The target is a bulb-type lectin domain-containing protein from Kitasatospora: MNRTTRRITQAVIAGSMAAVSLLTLAGSAAAGSTTELSRGEYLSPPSEVIKRDSSGHMAYSLQMQPDGNLVLYRWENGSRSHACWASGTYWAGDKVFATYQDDGNFVVYLRNGAPKWPAIWASNTVGGAGSNVSINSQGVLYVGLKPITGPC

The starting design was a 90-residue minibinder: MKLTEEEAKGVARYVVLNAESEEENRKMIKVARKIVERAGFKPTAEPPKEDENGKFPDSNQKGSEEKFDPEFVKKAKEAIEEVKKEEGIQ

This is the structural model for those sequences.
């Protein structure tokens, strides 16, 4: 059975955080680690998108951290060695998730158990092409086809 | 007003969780960052402390709303107004 993606109705906000509206979390959580995050999927702490090198060792990861920060790491010798990029949301705590939306935006929401989830970071890629959040072999974070970072 | 790092993070969450519109949310994200920066917490991506096995704690999956005690809320409101005044917000 293919991964099922339900569309989430969300107001589109160009150049800003997603609107505070009723959101349903209809997508699928990525189980721990994944090489790509498809539209409608999300990362809950401490889940991550990973990239392995040609020898199969961890090279990079994008982790939704328990402190609320979304961080791109380079790995060396089996551990995270360098933080190359972050959403800057280290104040938000563990009630967060990062989701790649059907509209093409990649958004970190702060969830509090209420029907409203404020967006606290966004890639601002509404309408963008591509089907996955992923990391390339040079450690560049992509949302669909758009690079978000330089090489890690 | 001087806040501890953890108090500043709590105030940041409080102010964002109380925003009632998209416009207010954008303003409150700015306020949240300033509150944390004034407490001396670096905005750069440093990993949180791992446990003794090198693992981050699993996230809490509870859906319950975060609650803020009244003394904290009073302190938070003071800090928020101070930052709003300094930044010319609202």
């Amino acid at each position: 059975m293919n991964r099922t993606t339900r569309r989430i109705t969300q107001a589109v906000i160009a150049g800003s955080m997603a609107a505070v509206s009723l959101l349903t979390l209809a997508g699928s959580a990525a189980a721990g680690s994944t090489t790509e995050l498809s539209r409608g999927e999300y990362l809950s702490p401490p889940s991550e998108v990973i990239k392995r090198d040609s020898s199969g060792h961890m090279a990079y990861s994008l982790q939704m951290q328990p402190d609320g920060n979304l961080v791109l790491y380079r790995w060396e010798n089996g551990s995270r060695s360098h933080a190359c990029w972050a959403s800057g949301t280290y104040w938000a705590g563990d009630k967060v998730f990062a989701t790649y939306q059907d509209d093409g935006n990649f958004v970190v929401y702060l969830r509090n158990g209420a029907p409203k989830w404020p967006a606290i970071w966004a890639s601002n890629t509404v309408g963008g092409a591509g089907s996955n959040v992923s990391i390339n072999s040079q450690g560049v974070l992509y949302v669909g086809l758009k690079p978000i970072t330089g090489p890690c | 007003m001087k806040l501890t790092e953890e108090e500043a993070k709590g105030v940041a969450r409080y102010v964002v969780l109380n925003a009632e519109s998209e416009e207010e949310n954008r303003k409150m994200i700015k306020v949240a960052r300033k509150i944390v920066e004034r407490a001396g917490f670096k905005p750069t991506a440093e990993p949180p402390k791992e446990d003794e096995n090198g693992k981050f704690p699993d996230s809490n999956q509870k859906g319950s709303e975060e609650k803020f005690d009244p003394e904290f809320v009073k302190k938070a409101k003071e800090a928020i107004e101070e930052v709003k005044k300094e930044e010319g917000i609202q």

The site consisted mostly of target loops. The binder's first two helices gathered A12, R13, V16, I29, A32 and V36 around the target's W91, with target Y90, L110 and P118 extending the patch. A long binder loop reached across to target P46, Q65, R80, D94 and K95. All structures and effects here come from a structure prediction model, not from measurement, and real binding may differ.

## Mutant 1: A12P, V36I, F41Y

Together, A12P, V36I and F41Y were predicted to hurt binding badly. The original side chains had rested against the target's Y90 and W91, and the mutant could not be placed reliably. Proline may have distorted helix 1, though its effect was not isolated.

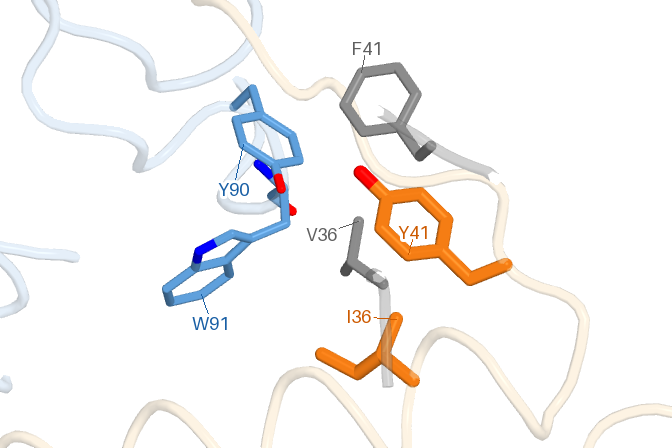
F41Y and V36I overlaid on the parent's pose near target Y90 and W91, with old side chains gray, new ones orange and target residues blue. The close-ups each come from a single predicted structure, whose polar contacts are dashed; the text follows the consensus of the predictions, so the two can differ.

## Mutant 2: L17H, S64W

The L17H/S64W variant was expected to associate less readily than the parent sequence. Binder L17 had touched target L110, N112 and P118, while the S64 backbone hydrogen-bonded to target K95. Polar histidine may suit leucine's niche poorly, but the new pose was too uncertain to tell.

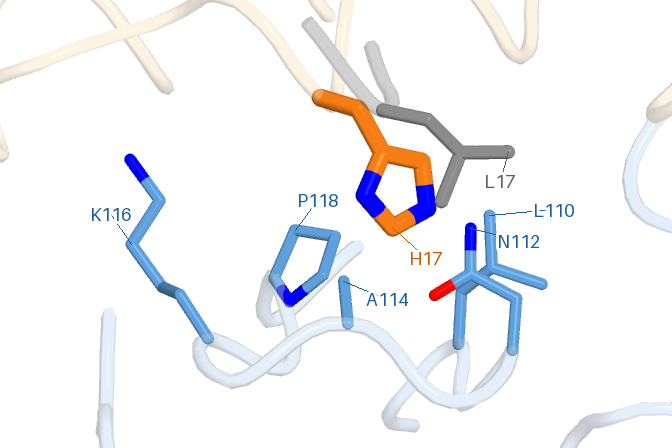
L17H beside target L110, N112 and P118.

## Mutant 3: R13E, E22P, F56N

With R13E, E22P and F56N, the predicted strength of binding shrank sharply, and no dependable pose emerged. The changes reversed a charge beside target W91 and A92, put proline into helix 2, and removed a ring from target P46 and R80. Any could have contributed.

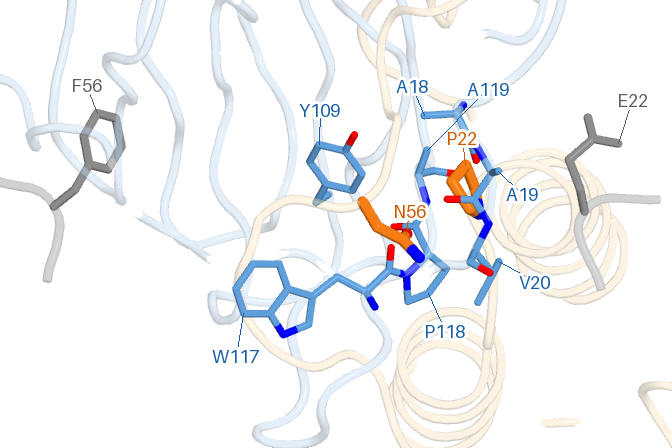
F56N and E22P overlaid on the parent's pose, with target A19, W117 and P118.

## Mutant 4: K9E, R26A, E66D

Next to the parent sequence, the K9E/R26A/E66D variant was modelled to bind worse. Binder R26 had leaned on target S16, whereas K9 and E66 only grazed the target. With the new pose unresolved, these contacts offered little explanation.

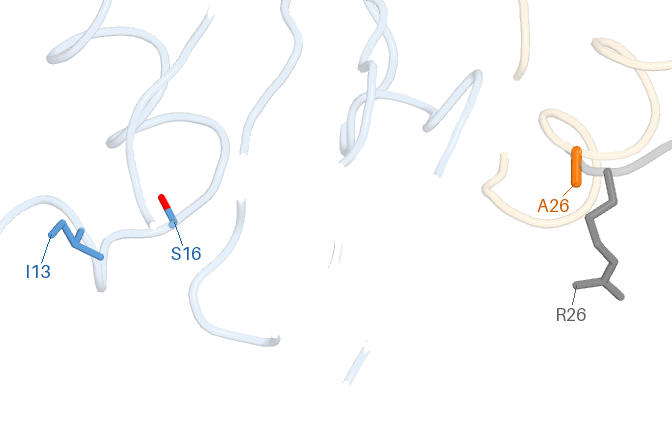
R26A with target I13 and S16.

## Mutant 5: A12Y, V16L, E65R

The A12Y, V16L and E65R changes hurt computed binding severely. Binder A12 and V16 had both sat against target W91, so larger side chains plausibly crowded its ring, though there was no trustworthy pose to confirm it. Binder E65 had merely brushed target N112.

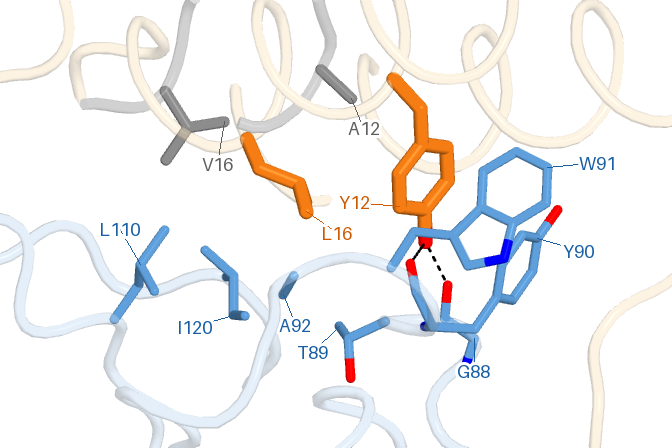
V16L and A12Y with target Y90, W91 and L110.

## Mutant 6: P48Y, K77E, A79V

The P48Y/K77E/A79V variant was predicted to associate more readily, and it became the parent sequence. In the binder's loop, P48 had touched target Q65, and tyrosine extended that contact to P66 and D67. The backbones of binder F41 and K42 also gained hydrogen bonds to target Y90. The broad ring is the likeliest cause, although the other changes, in helix 3 and without steady target contact, may have helped indirectly.

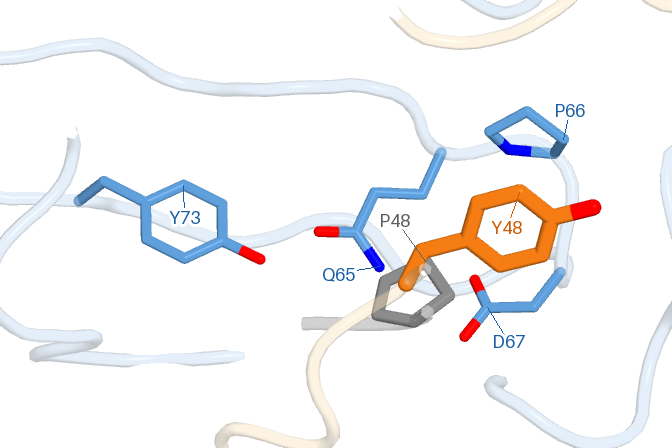
P48Y with target Q65, P66, D67 and Y73.

## Mutant 7: N25I, E65V

For the N25I/E65V variant, the modelled strength of binding roughly persisted, and the changes were not kept. In helix 2, N25I exchanged a hydrogen bond to the target's A119 backbone for nonpolar contact with P118, perhaps an even trade. Binder position 65 still touched target A114, while binder A32 lost contact with target W91.

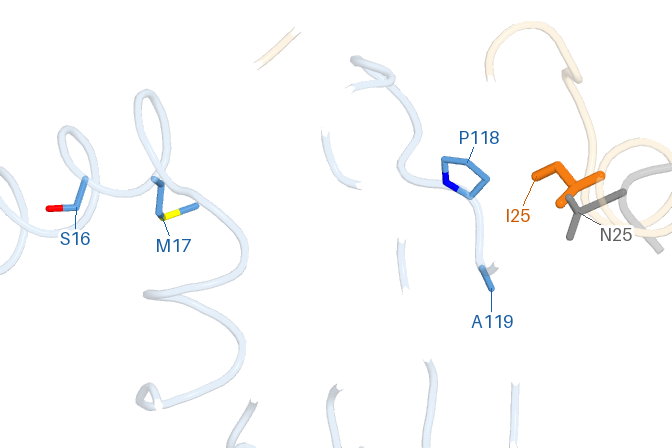
N25I near target P118 and A119.

## Mutant 8: E20K

Compared with the parent sequence, E20K was expected to bind better, and it was carried forward. This loop glutamate had only skimmed target K116, and the lysine made no lasting contact. Binder K42 even lost its hydrogen bond to target Y90. The contacts do not explain the gain.

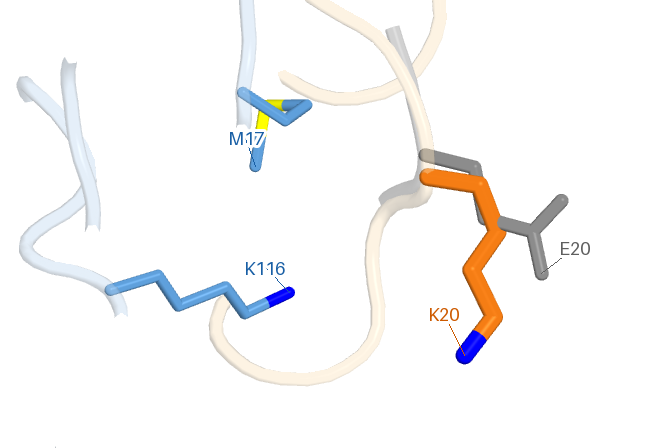
E20K with target M17 and K116.

## Mutant 9: L17I, A19K, K20R

The L17I, A19K and K20R changes were predicted to hurt binding greatly, leaving the pose uncertain. Isoleucine branches closer to the backbone than leucine and may have fitted target L110, N112 and P118 less well. The binder's new K19 might also have repelled target K116.

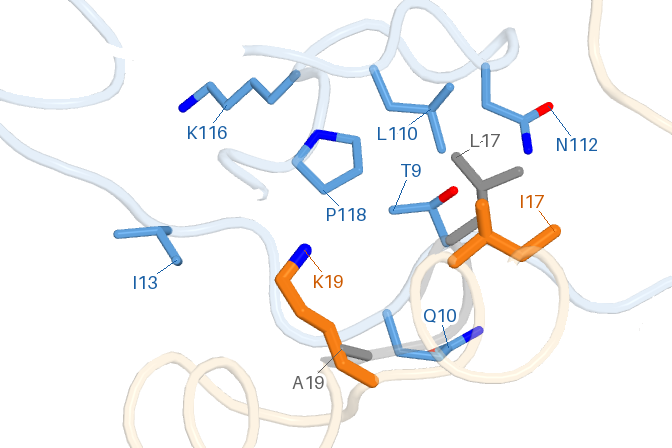
L17I and A19K with target L110, N112, K116 and P118.

## Mutant 10: L17R, V36Y, Y48L

The L17R/V36Y/Y48L variant was modelled to associate far less readily than the parent sequence. It put a charge where leucine had met target L110, added bulk beside target Y90, and removed the ring lying along target Q65, P66 and D67. No convincing pose remained, and the damage cannot be assigned to one change.

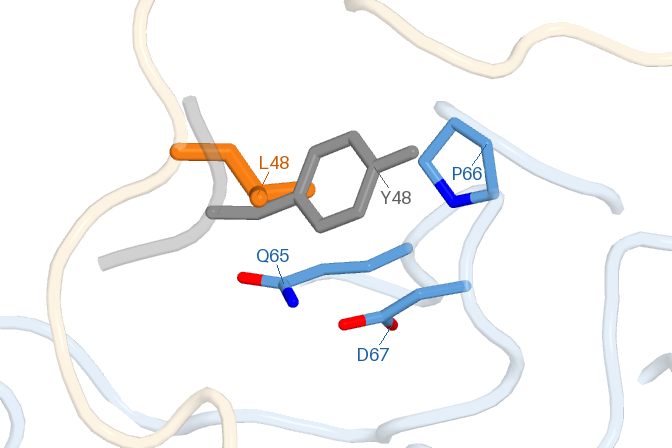
Y48L beside target Q65, P66 and D67.

## Mutant 11: K27L, Q61N

With K27L and Q61N, the expected strength of binding shrank. In the binder's loop, Q61 had hydrogen-bonded to target R111 and the D94 backbone, while the shorter asparagine scarcely reached D94 and K95. Binder position 27 had no steady target contact either way. The lost bonds may have mattered in this pairing, but neither change was tested alone.

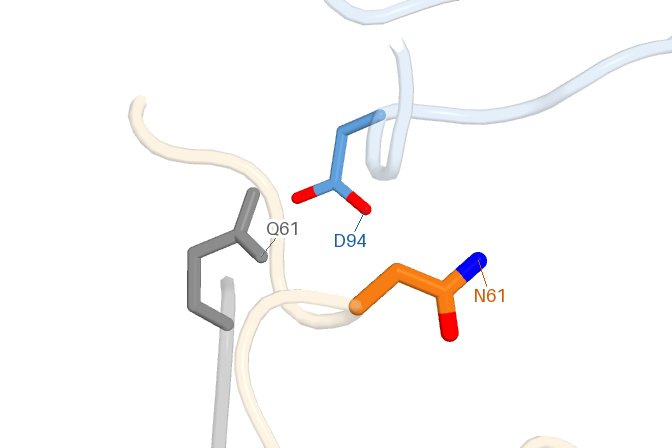
Q61N near target D94, with the parent overlaid on the mutant's pose.

## Mutant 12: L17H, N25Y

Next to the parent sequence, the L17H/N25Y variant was predicted to bind far worse and had no reliable placement. Histidine again replaced the leucine against target L110 and P118, while bulky tyrosine replaced the asparagine bonded to the target's A119 backbone. Together they may have spoiled the fit along this target loop.

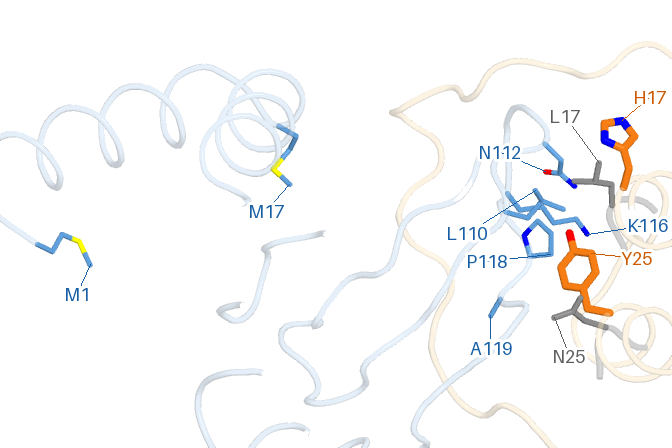
N25Y and L17H with target L110, N112, P118 and A119.

## Mutant 13: E50L, Q61N

The E50L/Q61N variant was computed to associate more readily and became the parent sequence. E50L gave up a salt bridge to target R80. Binder N61 kept the hydrogen bond to the target's D94 backbone but not to R111, and binder A32 and S59 lost contact with target W91 and D94, respectively. These losses do not account for the improvement, but Q61N was evidently acceptable with a different partner.

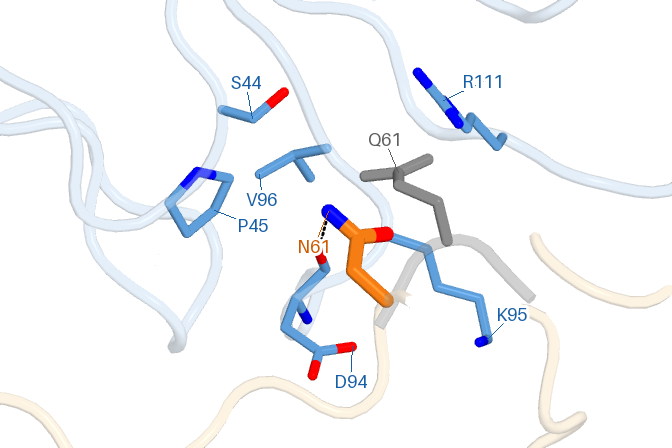
Q61N with target D94, K95 and R111.

## Mutant 14: V11A, K27L, F41M

For the V11A/K27L/F41M variant, the predicted strength of binding grew, and all three changes were kept. Binder F41 had made a backbone hydrogen bond to target Y90, whereas methionine nestled against that residue. Binder A32 also regained target W91. A flexible nonpolar chain may suit the tyrosine ring, although the two helix changes, neither in steady target contact, could have adjusted the fold.

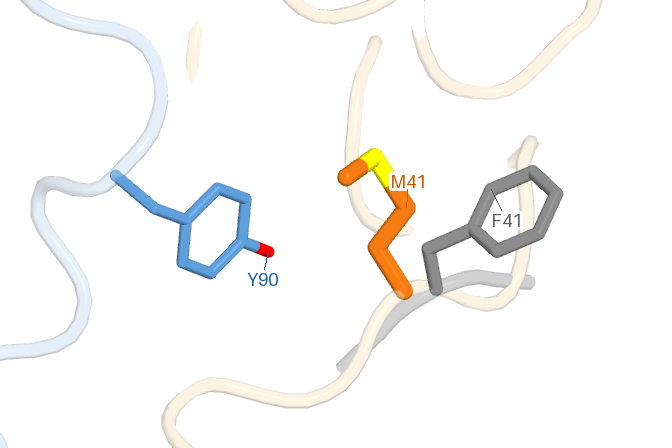
F41M beside target Y90.

## Mutant 15: Y48F, L50F, F56M

Against the parent sequence, the Y48F/L50F/F56M variant was expected to bind about equally well, and it was not adopted. Binder F48 kept tyrosine's contacts, suggesting that the hydroxyl was dispensable. F50 reached target Y73 and R80, while M56 held target P46, Q63 and P66 and swapped R80 for Q65. Binder A45 gained target Y90 as binder P47 lost target Y73.

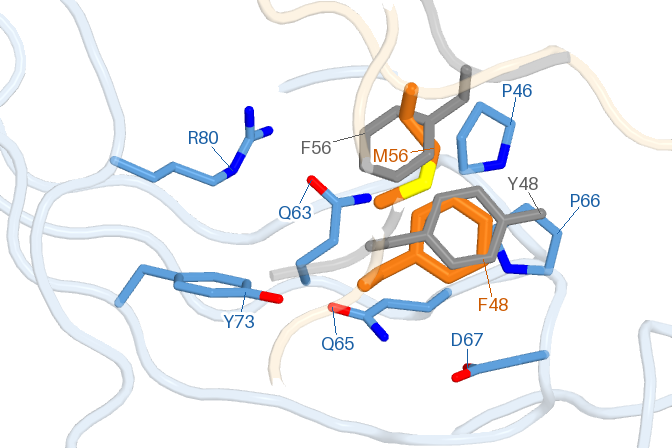
F56M and Y48F with target P46, Q63, Q65, P66, D67, Y73 and R80.

## What this target wants

The best design was mutant 14, predicted to bind far better than the start. It carried V11A, E20K, K27L, F41M, P48Y, E50L, Q61N, K77E and A79V: MKLTEEEAKGAARYVVLNAKSEEENRLMIKVARKIVERAGMKPTAEPYKLDENGKFPDSNNKGSEEKFDPEFVKKAEEVIEEVKKEEGIQ

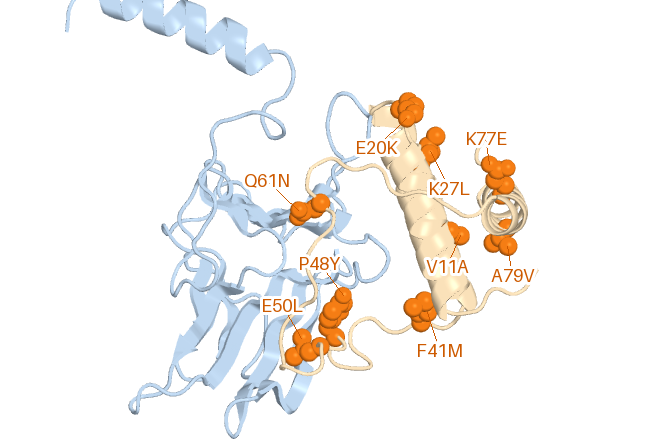
The final complex, with the target pale blue, the binder pale orange and side chains that differ from the start as orange spheres.

The predictions favor a snug, largely nonpolar helical face around the target's Y90 and W91. On the binder, that means alanine at 12 and 32, valine at 16 and 36, and methionine at 41, flanked by K9 and R13. Binder L17 covers target L110 and N112, and binder I29 covers target P118 and I120. Polar contacts line the edge, including a salt bridge from binder E22 to target K116 and hydrogen bonds from binder N25 and R33.

In the binder's long loop, the predictions favor an aromatic ring at 48 along target Q65, P66 and D67, and a large nonpolar side chain at 56. Lysine is preferred over glutamate at binder position 20, the only change tested alone.

They argue against replacing binder L17, enlarging A12 and V16, putting proline into the contacting helices, or making position 56 small and polar. Each of these warnings comes from mutants with several changes, so it is less certain for any one position.